Minibinder variants against the DNA polymerase III chi subunit

The target was the chi subunit of bacterial DNA polymerase III.

Target sequence: MSQVTFYLMNEQDDAQASAVEWLACQLAAESWGAGHLYLFCDDEAQALRLDELLWQLPPERFVPHQLQGESGQAPVEIGHQPPKRRYARLINLARETPLFAGHFAQVVDFVPTDETQKQQARERYKHYRQAGHALEMRDQPVLAAPDPAQP

Starting binder sequence: NNANWSPRAQRKLNKGLEQAVKIIRKASPEKQKAIIKNFLDVVDMEFGHPEEMEKRLMKALAQ

Backbone model:
């Protein structure tokens, strides 16, 4: 049994990242000190993008992070395959329901504003409910302001 | 390479160093020490050899 929290997104995308990517990085920064976490992505390209974003987001914060399979002990791991280590928290960025969600005490998921992705999130919500997970909805929090780039 | 970082790790660290310099230069003097510490703690946890990265950071900030 996992505690699954869905964030209801609103439109605050910018040129640097989508609102989901911003919030995922912010949540990682807020929680890596309390336990290791896994950022689960659809594919390698998304994982590589998150790996680079975590140098930049949230602004003025440095999140210790690594890709799945890299040597090291970073508390934030990013991947697109089932986790191979134990973690306290899953942040789901993938479109399909992660079948390993029950292995985590806490799961974070998102309801994006795009209608296709919103329907996919509804399907994930149903799957978590049918699997017996505890579900909670939260509004998107205020995101950290983008670092005003200094030329 | 004094730090024995792999080529991929070095590219990732170079991007991190660039970002750290940018942030530190914008920060007030009282925040700079904490930001430097946070960056070097990340280097230590993820890559090792924070003393080598500290040297590179101080050199970059001096420019």
């Amino acid at each position: 049994m996992s505690q699954v929290t869905f964030y209801l997104m609103n439109e605050q995308d910018d040129a640097q990242a989508s609102a989901v990517e911003w919030l995922a990085c912010q949540l990682a920064a807020e929680s890596w000190g309390a336990g290791h976490l896994y950022l689960f992505c659809d594919d390698e390209a998304q994982a590589l993008r998150l790996d680079e974003l975590l140098w930049q987001l949230p602004p003025e914060r440095f999140v210790p992070h690594q890709l799945q399979g890299e040597s090291g002990q970073a508390p934030v791991e990013i991947g697109h395959q089932p986790p191979k280590r134990r973690y306290a928290r899953l942040i789901n960025l993938a479109r399909e329901t992660p079948l390993f969600a029950g292995h985590f005490a806490q799961v974070v998921d998102f309801v994006p504003t795009d209608e296709t992705q919103k329907q996919q999130a509804r399907e994930r919500y149903k799957h978590y409910r049918q699997a017996g997970h505890a579900l909670e909805m939260r509004d998107q929090p205020v995101l950290a302001a983008p670092d005003p780039a200094q030329p | 390479n004094n730090a024995n970082w792999s080529p991929r790790a070095q590219r990732k660290l170079n991007k991190g160093l660039e970002q750290a310099v940018k942030i530190i230069r914008k920060a007030s003097p009282e925040k700079q020490k904490a930001i430097i510490k946070n960056f070097l703690d990340v280097v230590d946890m993820e890559f090792g050899h924070p003393e080598e990265m500290e040297k590179r950071l101080m050199k970059a900030l001096a420019q």

All structures were modelled, and every effect on binding is a prediction that has not been tested by experiment.

Round 1 combined p.Arg8Ala in the binder's first helix with p.Glu46Leu in its second. The predicted effect was strongly positive. Alanine gave up the salt bridge from Arg8 to target Glu70. Glu46 had hydrogen-bonded to the backbone of target His65, whereas leucine lay against target Pro64 and Ala74, and binder Lys12 gained a hydrogen bond to His65. A nonpolar side chain probably suited that patch better than a carboxylate, although neither change was tested alone. This variant became the baseline, the best design so far, on which further changes were made.

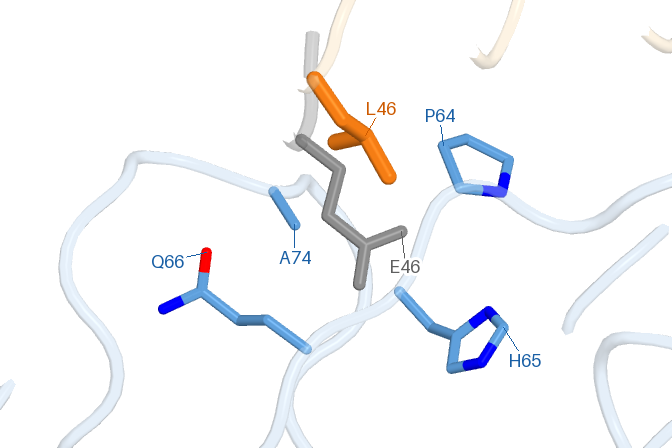
The p.Glu46Leu change, with the old side chain in gray, the new one in orange, and target Pro64, His65, Gln66 and Ala74 in blue. Dashes in these pictures mark polar contacts in a single prediction; the text counts only contacts that most of the models share.

Round 2 made p.Lys12Arg and p.Ala20Thr in the first helix, and the design was far less likely to bind, by the model. Lys12 had formed a salt bridge with target Asp51 and contacted target Trp55 and His65, while Ala20 had rested on target Phe62. The variant could not be placed reliably, leaving it unclear which replacement was responsible.

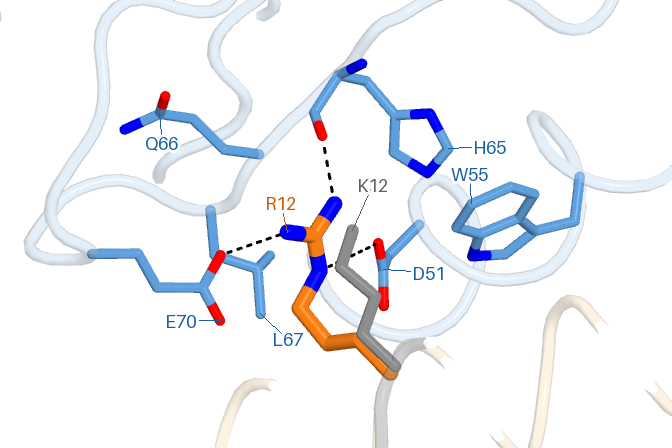
The p.Lys12Arg change near target Asp51, Trp55, His65 and Glu70.

In round 3, p.Leu46Tyr weakened the modelled interaction. Tyrosine kept target Pro64 and reached target Trp32 and Pro75 in place of Ala74, but the binder shifted. Its Val42 lost contact with target Trp55 and its Met45 with Trp32, suggesting that room for the ring came at its neighbours' expense.

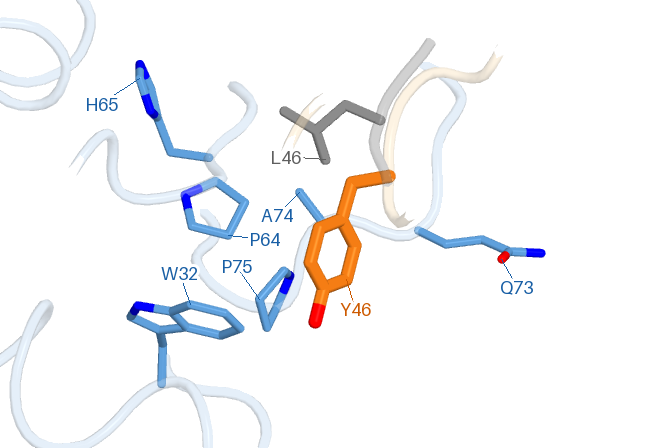
The p.Leu46Tyr change among target Trp32, Pro64, Ala74 and Pro75.

Round 4 tried p.Ile35Met in the second helix, which was expected to hurt binding. Isoleucine had touched target Glu60, Phe62 and Pro148, and methionine retained only Glu60. The branched side chain may have filled this space better than a flexible one, and a new hydrogen bond from binder Gln19 to target Gln56 apparently did not compensate.

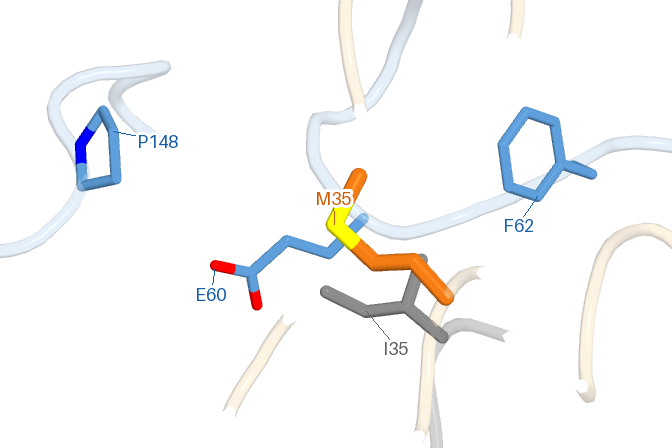
The p.Ile35Met change beside target Glu60, Phe62 and Pro148.

Round 5 introduced p.Leu46Trp, and the predicted effect was negative. Like tyrosine, tryptophan contacted target Trp32, Pro64 and Pro75, and it also reached target Gln73. In the other helix, binder Lys15 and Ile23 lost their packing against target Glu52 and Glu60, respectively. Both aromatic replacements thus seemed to broaden local contact while disturbing the fit elsewhere.

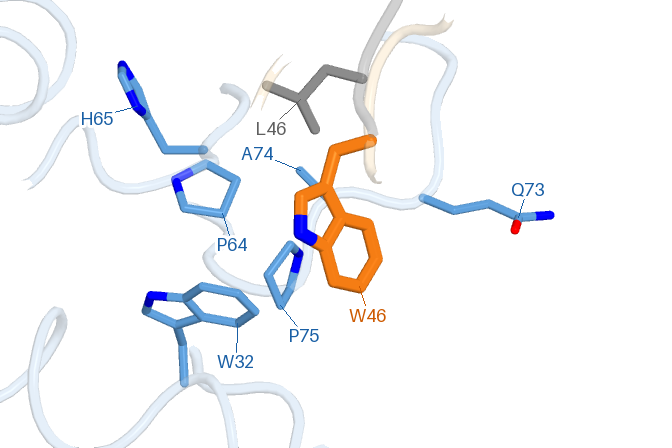
The p.Leu46Trp change with target Trp32, Pro64, Gln73 and Pro75.

Round 6 paired p.Asn38Leu with p.Leu46Ser in the second helix, and the modelled interaction became much weaker. Position 38 exchanged a hydrogen bond to the backbone of target Pro148 for contact with target Phe62. Serine bonded to the backbone of target His65, as the original glutamate had, but leucine's nonpolar contacts disappeared and the binder moved. Either loss could have contributed.

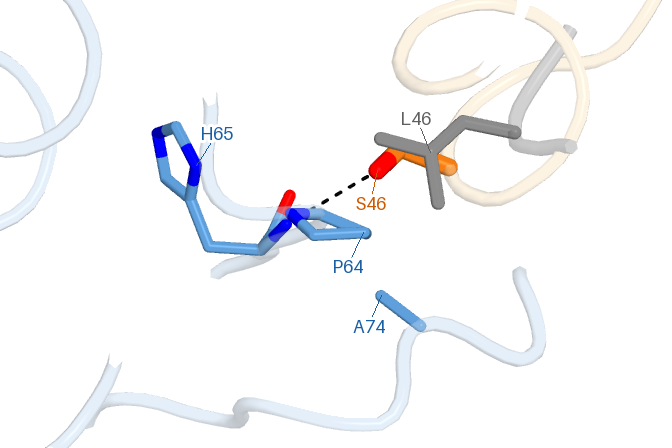
The p.Leu46Ser change next to target Pro64, His65 and Ala74.

The change in round 7, p.Ala34Phe in the second helix, was predicted to be damaging. Alanine had only grazed target Pro148 and Ala149, and phenylalanine found no lasting partner. The contacts explained little, though leaving a large hydrophobic ring exposed may have carried a cost.

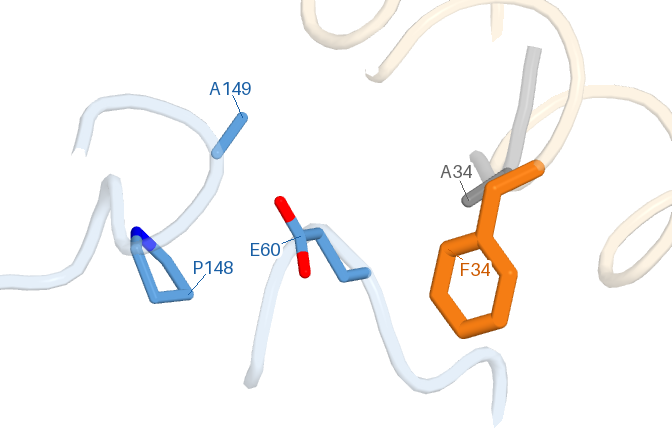
The p.Ala34Phe change with target Glu60, Pro148 and Ala149.

With p.Lys12Leu in round 8, the model made binding far less likely and gave no dependable arrangement of the complex. Leucine could reproduce neither lysine's salt bridge to target Asp51 nor its hydrogen bond to target His65. This result alone, however, could not distinguish a need for those bonds from a poor fit of leucine's shape.

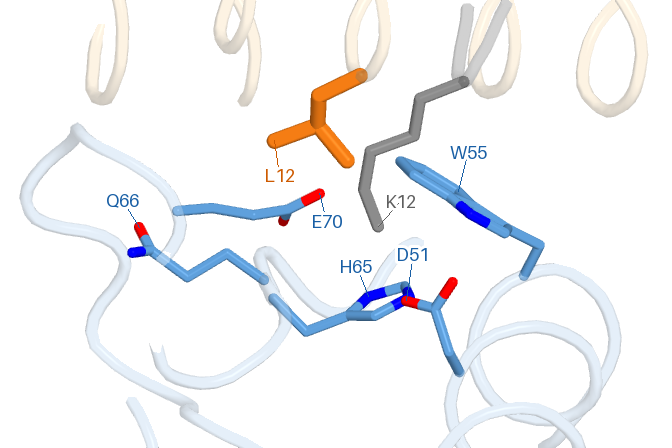
The p.Lys12Leu change near target Asp51, Trp55 and His65.

Round 9 tested p.Ala20Glu, with a strongly negative predicted effect. Alanine had sat against target Phe62, and the variant's position on the target was uncertain. A plausible reading was that a carboxylate beside this aromatic ring would have shed water without finding a suitable partner.

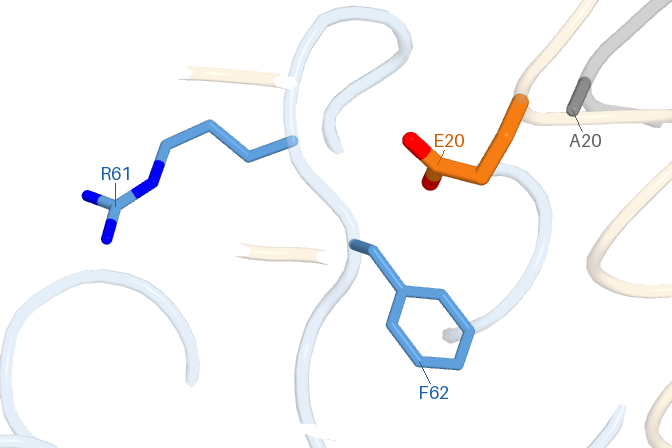
The p.Ala20Glu change beside target Arg61 and Phe62.

Round 10 put p.Gly16Glu in the first helix and p.Phe39Asp in the second, a pair expected to hurt binding badly. Gly16 had lightly brushed target Trp55, and Phe39 had lain against both Trp55 and target Phe62. No trustworthy pose emerged. Two acids were probably ill suited to this aromatic surface, but their effects could not be separated.

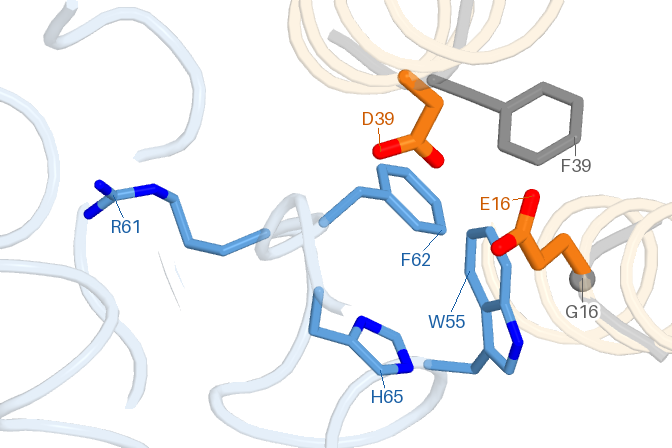
The p.Phe39Asp and p.Gly16Glu changes, overlaid on the earlier design's pose, with target Trp55, Arg61, Phe62 and His65.

In round 11, p.Phe39Leu left the modelled interaction weaker. Leucine still met target Phe62 but no longer reached target Trp55, which also lost its contact with binder Gln19. Hydrophobic character alone appeared insufficient here, and the size or flat face of the ring probably mattered.

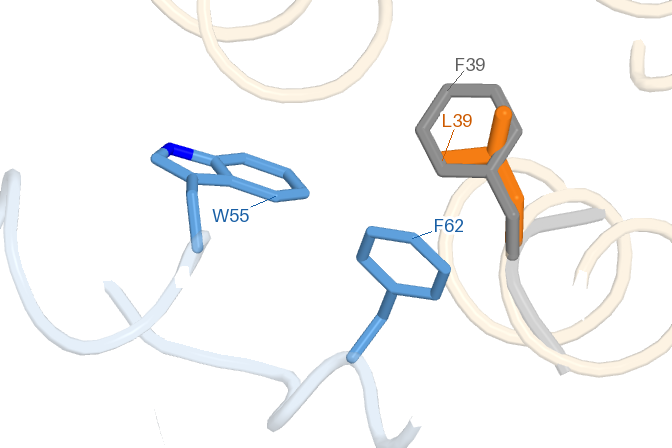
The p.Phe39Leu change with target Trp55 and Phe62.

Round 12 brought p.Ala20Arg, which was predicted to be advantageous. Arginine preserved the contact with target Phe62 and added hydrogen bonds to the backbone of target Trp55, Pro59 and Arg61. Its guanidinium group can donate to several carbonyl oxygens at once, which may also explain why glutamate, an acceptor, had fared so poorly. The binder settled into a different pose, bringing its Ile23 against Pro59 and its Asn38 against Arg61, while its Lys12 lost the salt bridge to target Asp51. Arg20 joined Ala8 and Leu46 in the baseline.

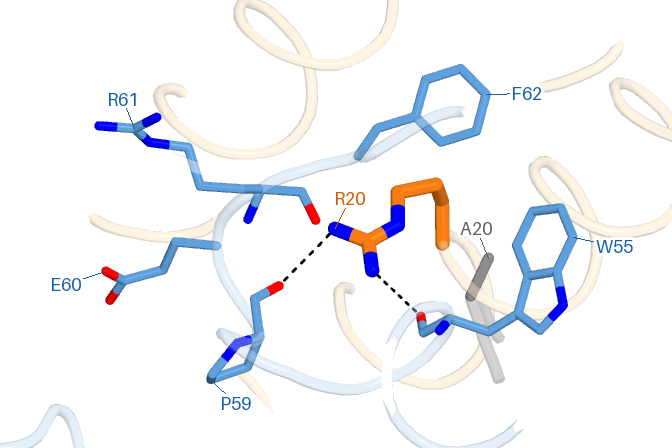
The p.Ala20Arg change among target Trp55, Pro59, Arg61 and Phe62.

Round 13 combined p.Ile23Trp in the first helix with p.Leu46Tyr, and the predicted effect was strongly negative. In the new baseline, Ile23 touched target Pro59, and Leu46 already reached target Trp32, Pro64 and Pro75. The model could not settle on a placement for the variant. Crowding was a possible cause, consistent with the earlier tyrosine result, but tryptophan's share remained unknown.

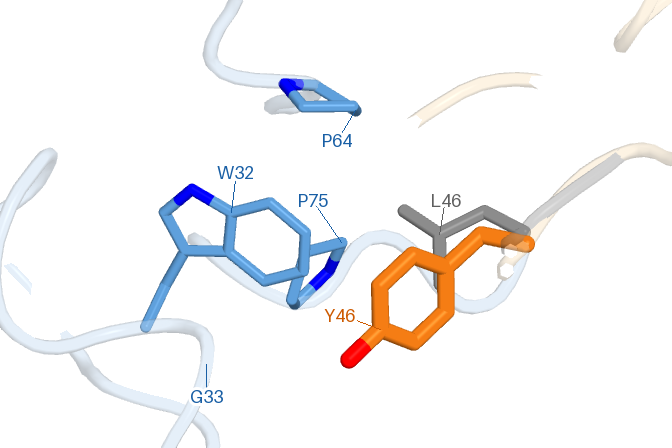
The p.Leu46Tyr change, overlaid on the earlier design's pose, with target Trp32, Gly33, Pro64 and Pro75.

After p.Arg20Gln in round 14, the design was much less likely to bind, by the model, and its pose was unreliable. Glutamine can donate hydrogen bonds, but it is neutral and shorter than arginine. It presumably could not span the backbone of target Trp55, Pro59 and Arg61 in the same way.

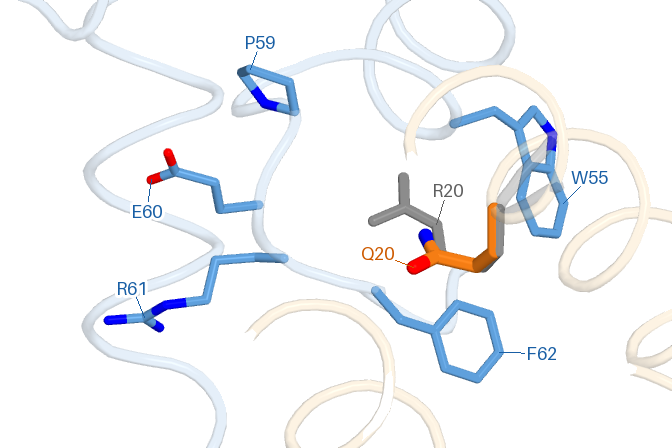
The p.Arg20Gln change, overlaid on the earlier design's pose, with target Trp55, Pro59, Arg61 and Phe62.

Round 15 tested p.Asn38Met, which was predicted to be highly damaging. In the baseline, asparagine leaned on target Arg61 and hydrogen-bonded to the backbone of target Phe62. Methionine lacks the amide for that bond, a likely reason for the result, though the variant's complex was too uncertain to show it.

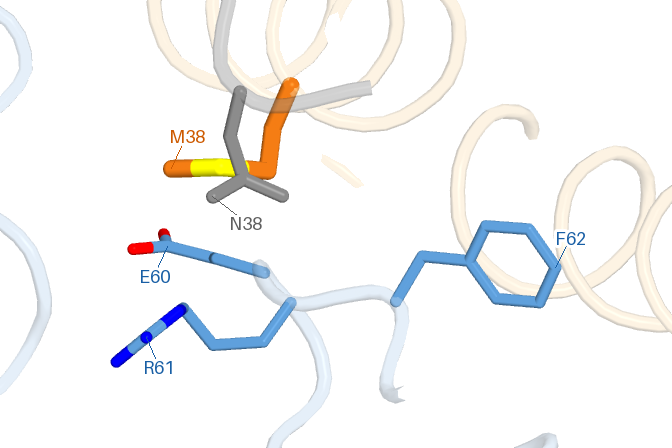
The p.Asn38Met change beside target Glu60, Arg61 and Phe62.

In round 16, p.Leu13Asp and p.Lys15Arg, both in the first helix, greatly weakened the modelled interaction. Arg15 kept lysine's contact with target Trp55 and added a salt bridge to target Glu52, while Asp13 lost leucine's marginal contact with target Phe62. Binder Arg20 also lost its bond to the backbone of target Arg61, and binder Leu46 drew away from target Pro75. Aspartate may have unsettled the helix or its packing within the binder, but the pairing left that unproven.

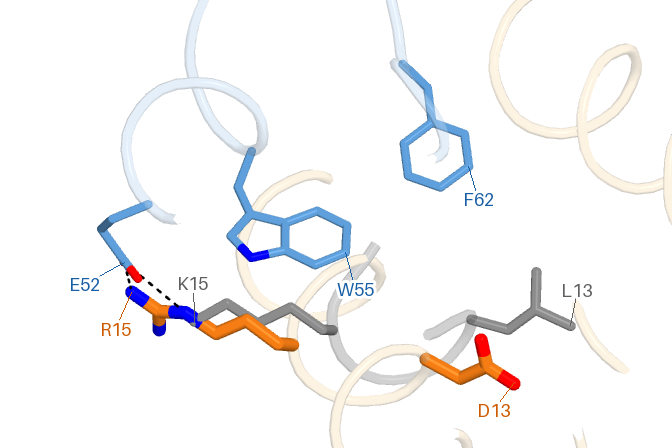
The p.Lys15Arg and p.Leu13Asp changes with target Glu52, Trp55 and Phe62.

Round 17 made p.Lys12Ile, a change expected to help binding. Lysine had by then been contacting target Trp55 and His65 and forming a salt bridge with target Glu70. Isoleucine instead rested on target Pro64, while binder Arg11 took over the Glu70 bridge and bonded to the backbone of target Ser71. A charge at position 12 was therefore dispensable in this setting. The contrast with leucine in round 8 could have reflected isoleucine's different branching or the pose that came with Arg20. The change was carried into the baseline.

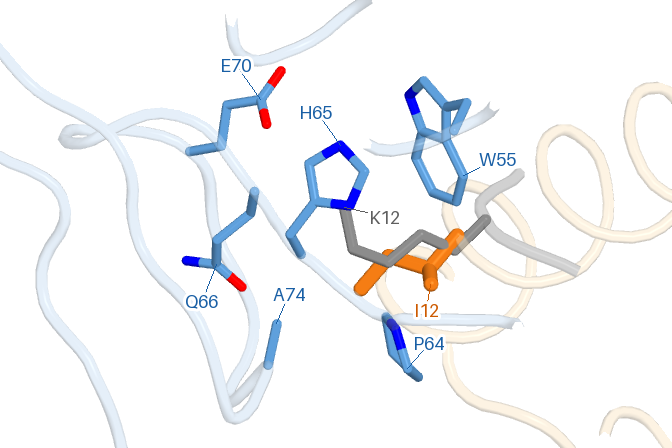
The p.Lys12Ile change near target Trp55, Pro64, His65 and Glu70.

Round 18 joined p.Ala8Tyr with p.Phe39Val, and the modelled interaction got far weaker. Tyrosine met target Gly72 and Ala74, where alanine had touched target Ser71. Valine kept the contact with target Phe62, which binder Ile12 now also reached, but binder Phe47 lost target Pro64. A cost from shrinking position 39 would agree with round 11, although tyrosine could also have contributed.

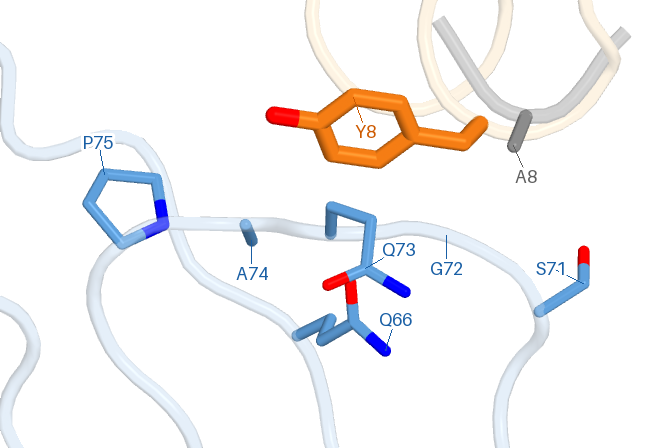
The p.Ala8Tyr change with target Ser71, Gly72 and Ala74.

The best design overall came from round 17 and carried p.Arg8Ala, p.Lys12Ile, p.Ala20Arg and p.Glu46Leu. By the model, it was far more likely to bind than the starting design, and its interface was predicted with confidence.

Final binder sequence: NNANWSPAAQRILNKGLEQRVKIIRKASPEKQKAIIKNFLDVVDMLFGHPEEMEKRLMKALAQ

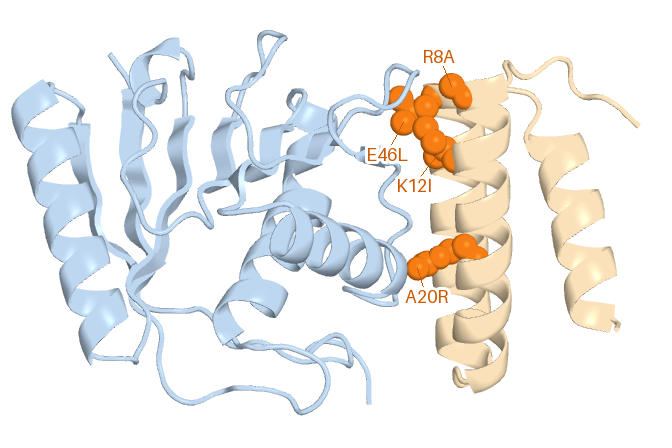
The whole final complex, with the target in pale blue, the binder in pale orange and the side chains that differ from the start as orange spheres.

Taken together, the predictions favored a binder that covered target Trp32, Phe62 and Pro64 with well-fitted nonpolar side chains and offered hydrogen bonds to the nearby backbone. On the binder, the nonpolar part meant phenylalanine at 39, leucine at 46 and, with Arg20 present, isoleucine at 12, supported by Leu13, Val42, Met45 and Phe47. Isoleucine was also preferred to methionine at 35. The polar part meant arginine at 20 for the backbone of target Trp55, Pro59 and Arg61, and asparagine at 38 for that of target Phe62. Binder Lys15 and Gln19 covered Trp55, while binder Arg11 and Lys15 paired with target Glu70 and Glu52, respectively.

The predictions disfavored aromatic rings at binder positions 34 and 46, smaller residues at 39, glutamate or glutamine at 20, methionine at 38 and, at least before Arg20 was present, leucine at 12. Variants that placed acids near target Trp55 and Phe62 all fared much worse in the model, although only glutamate at 20 was tested alone.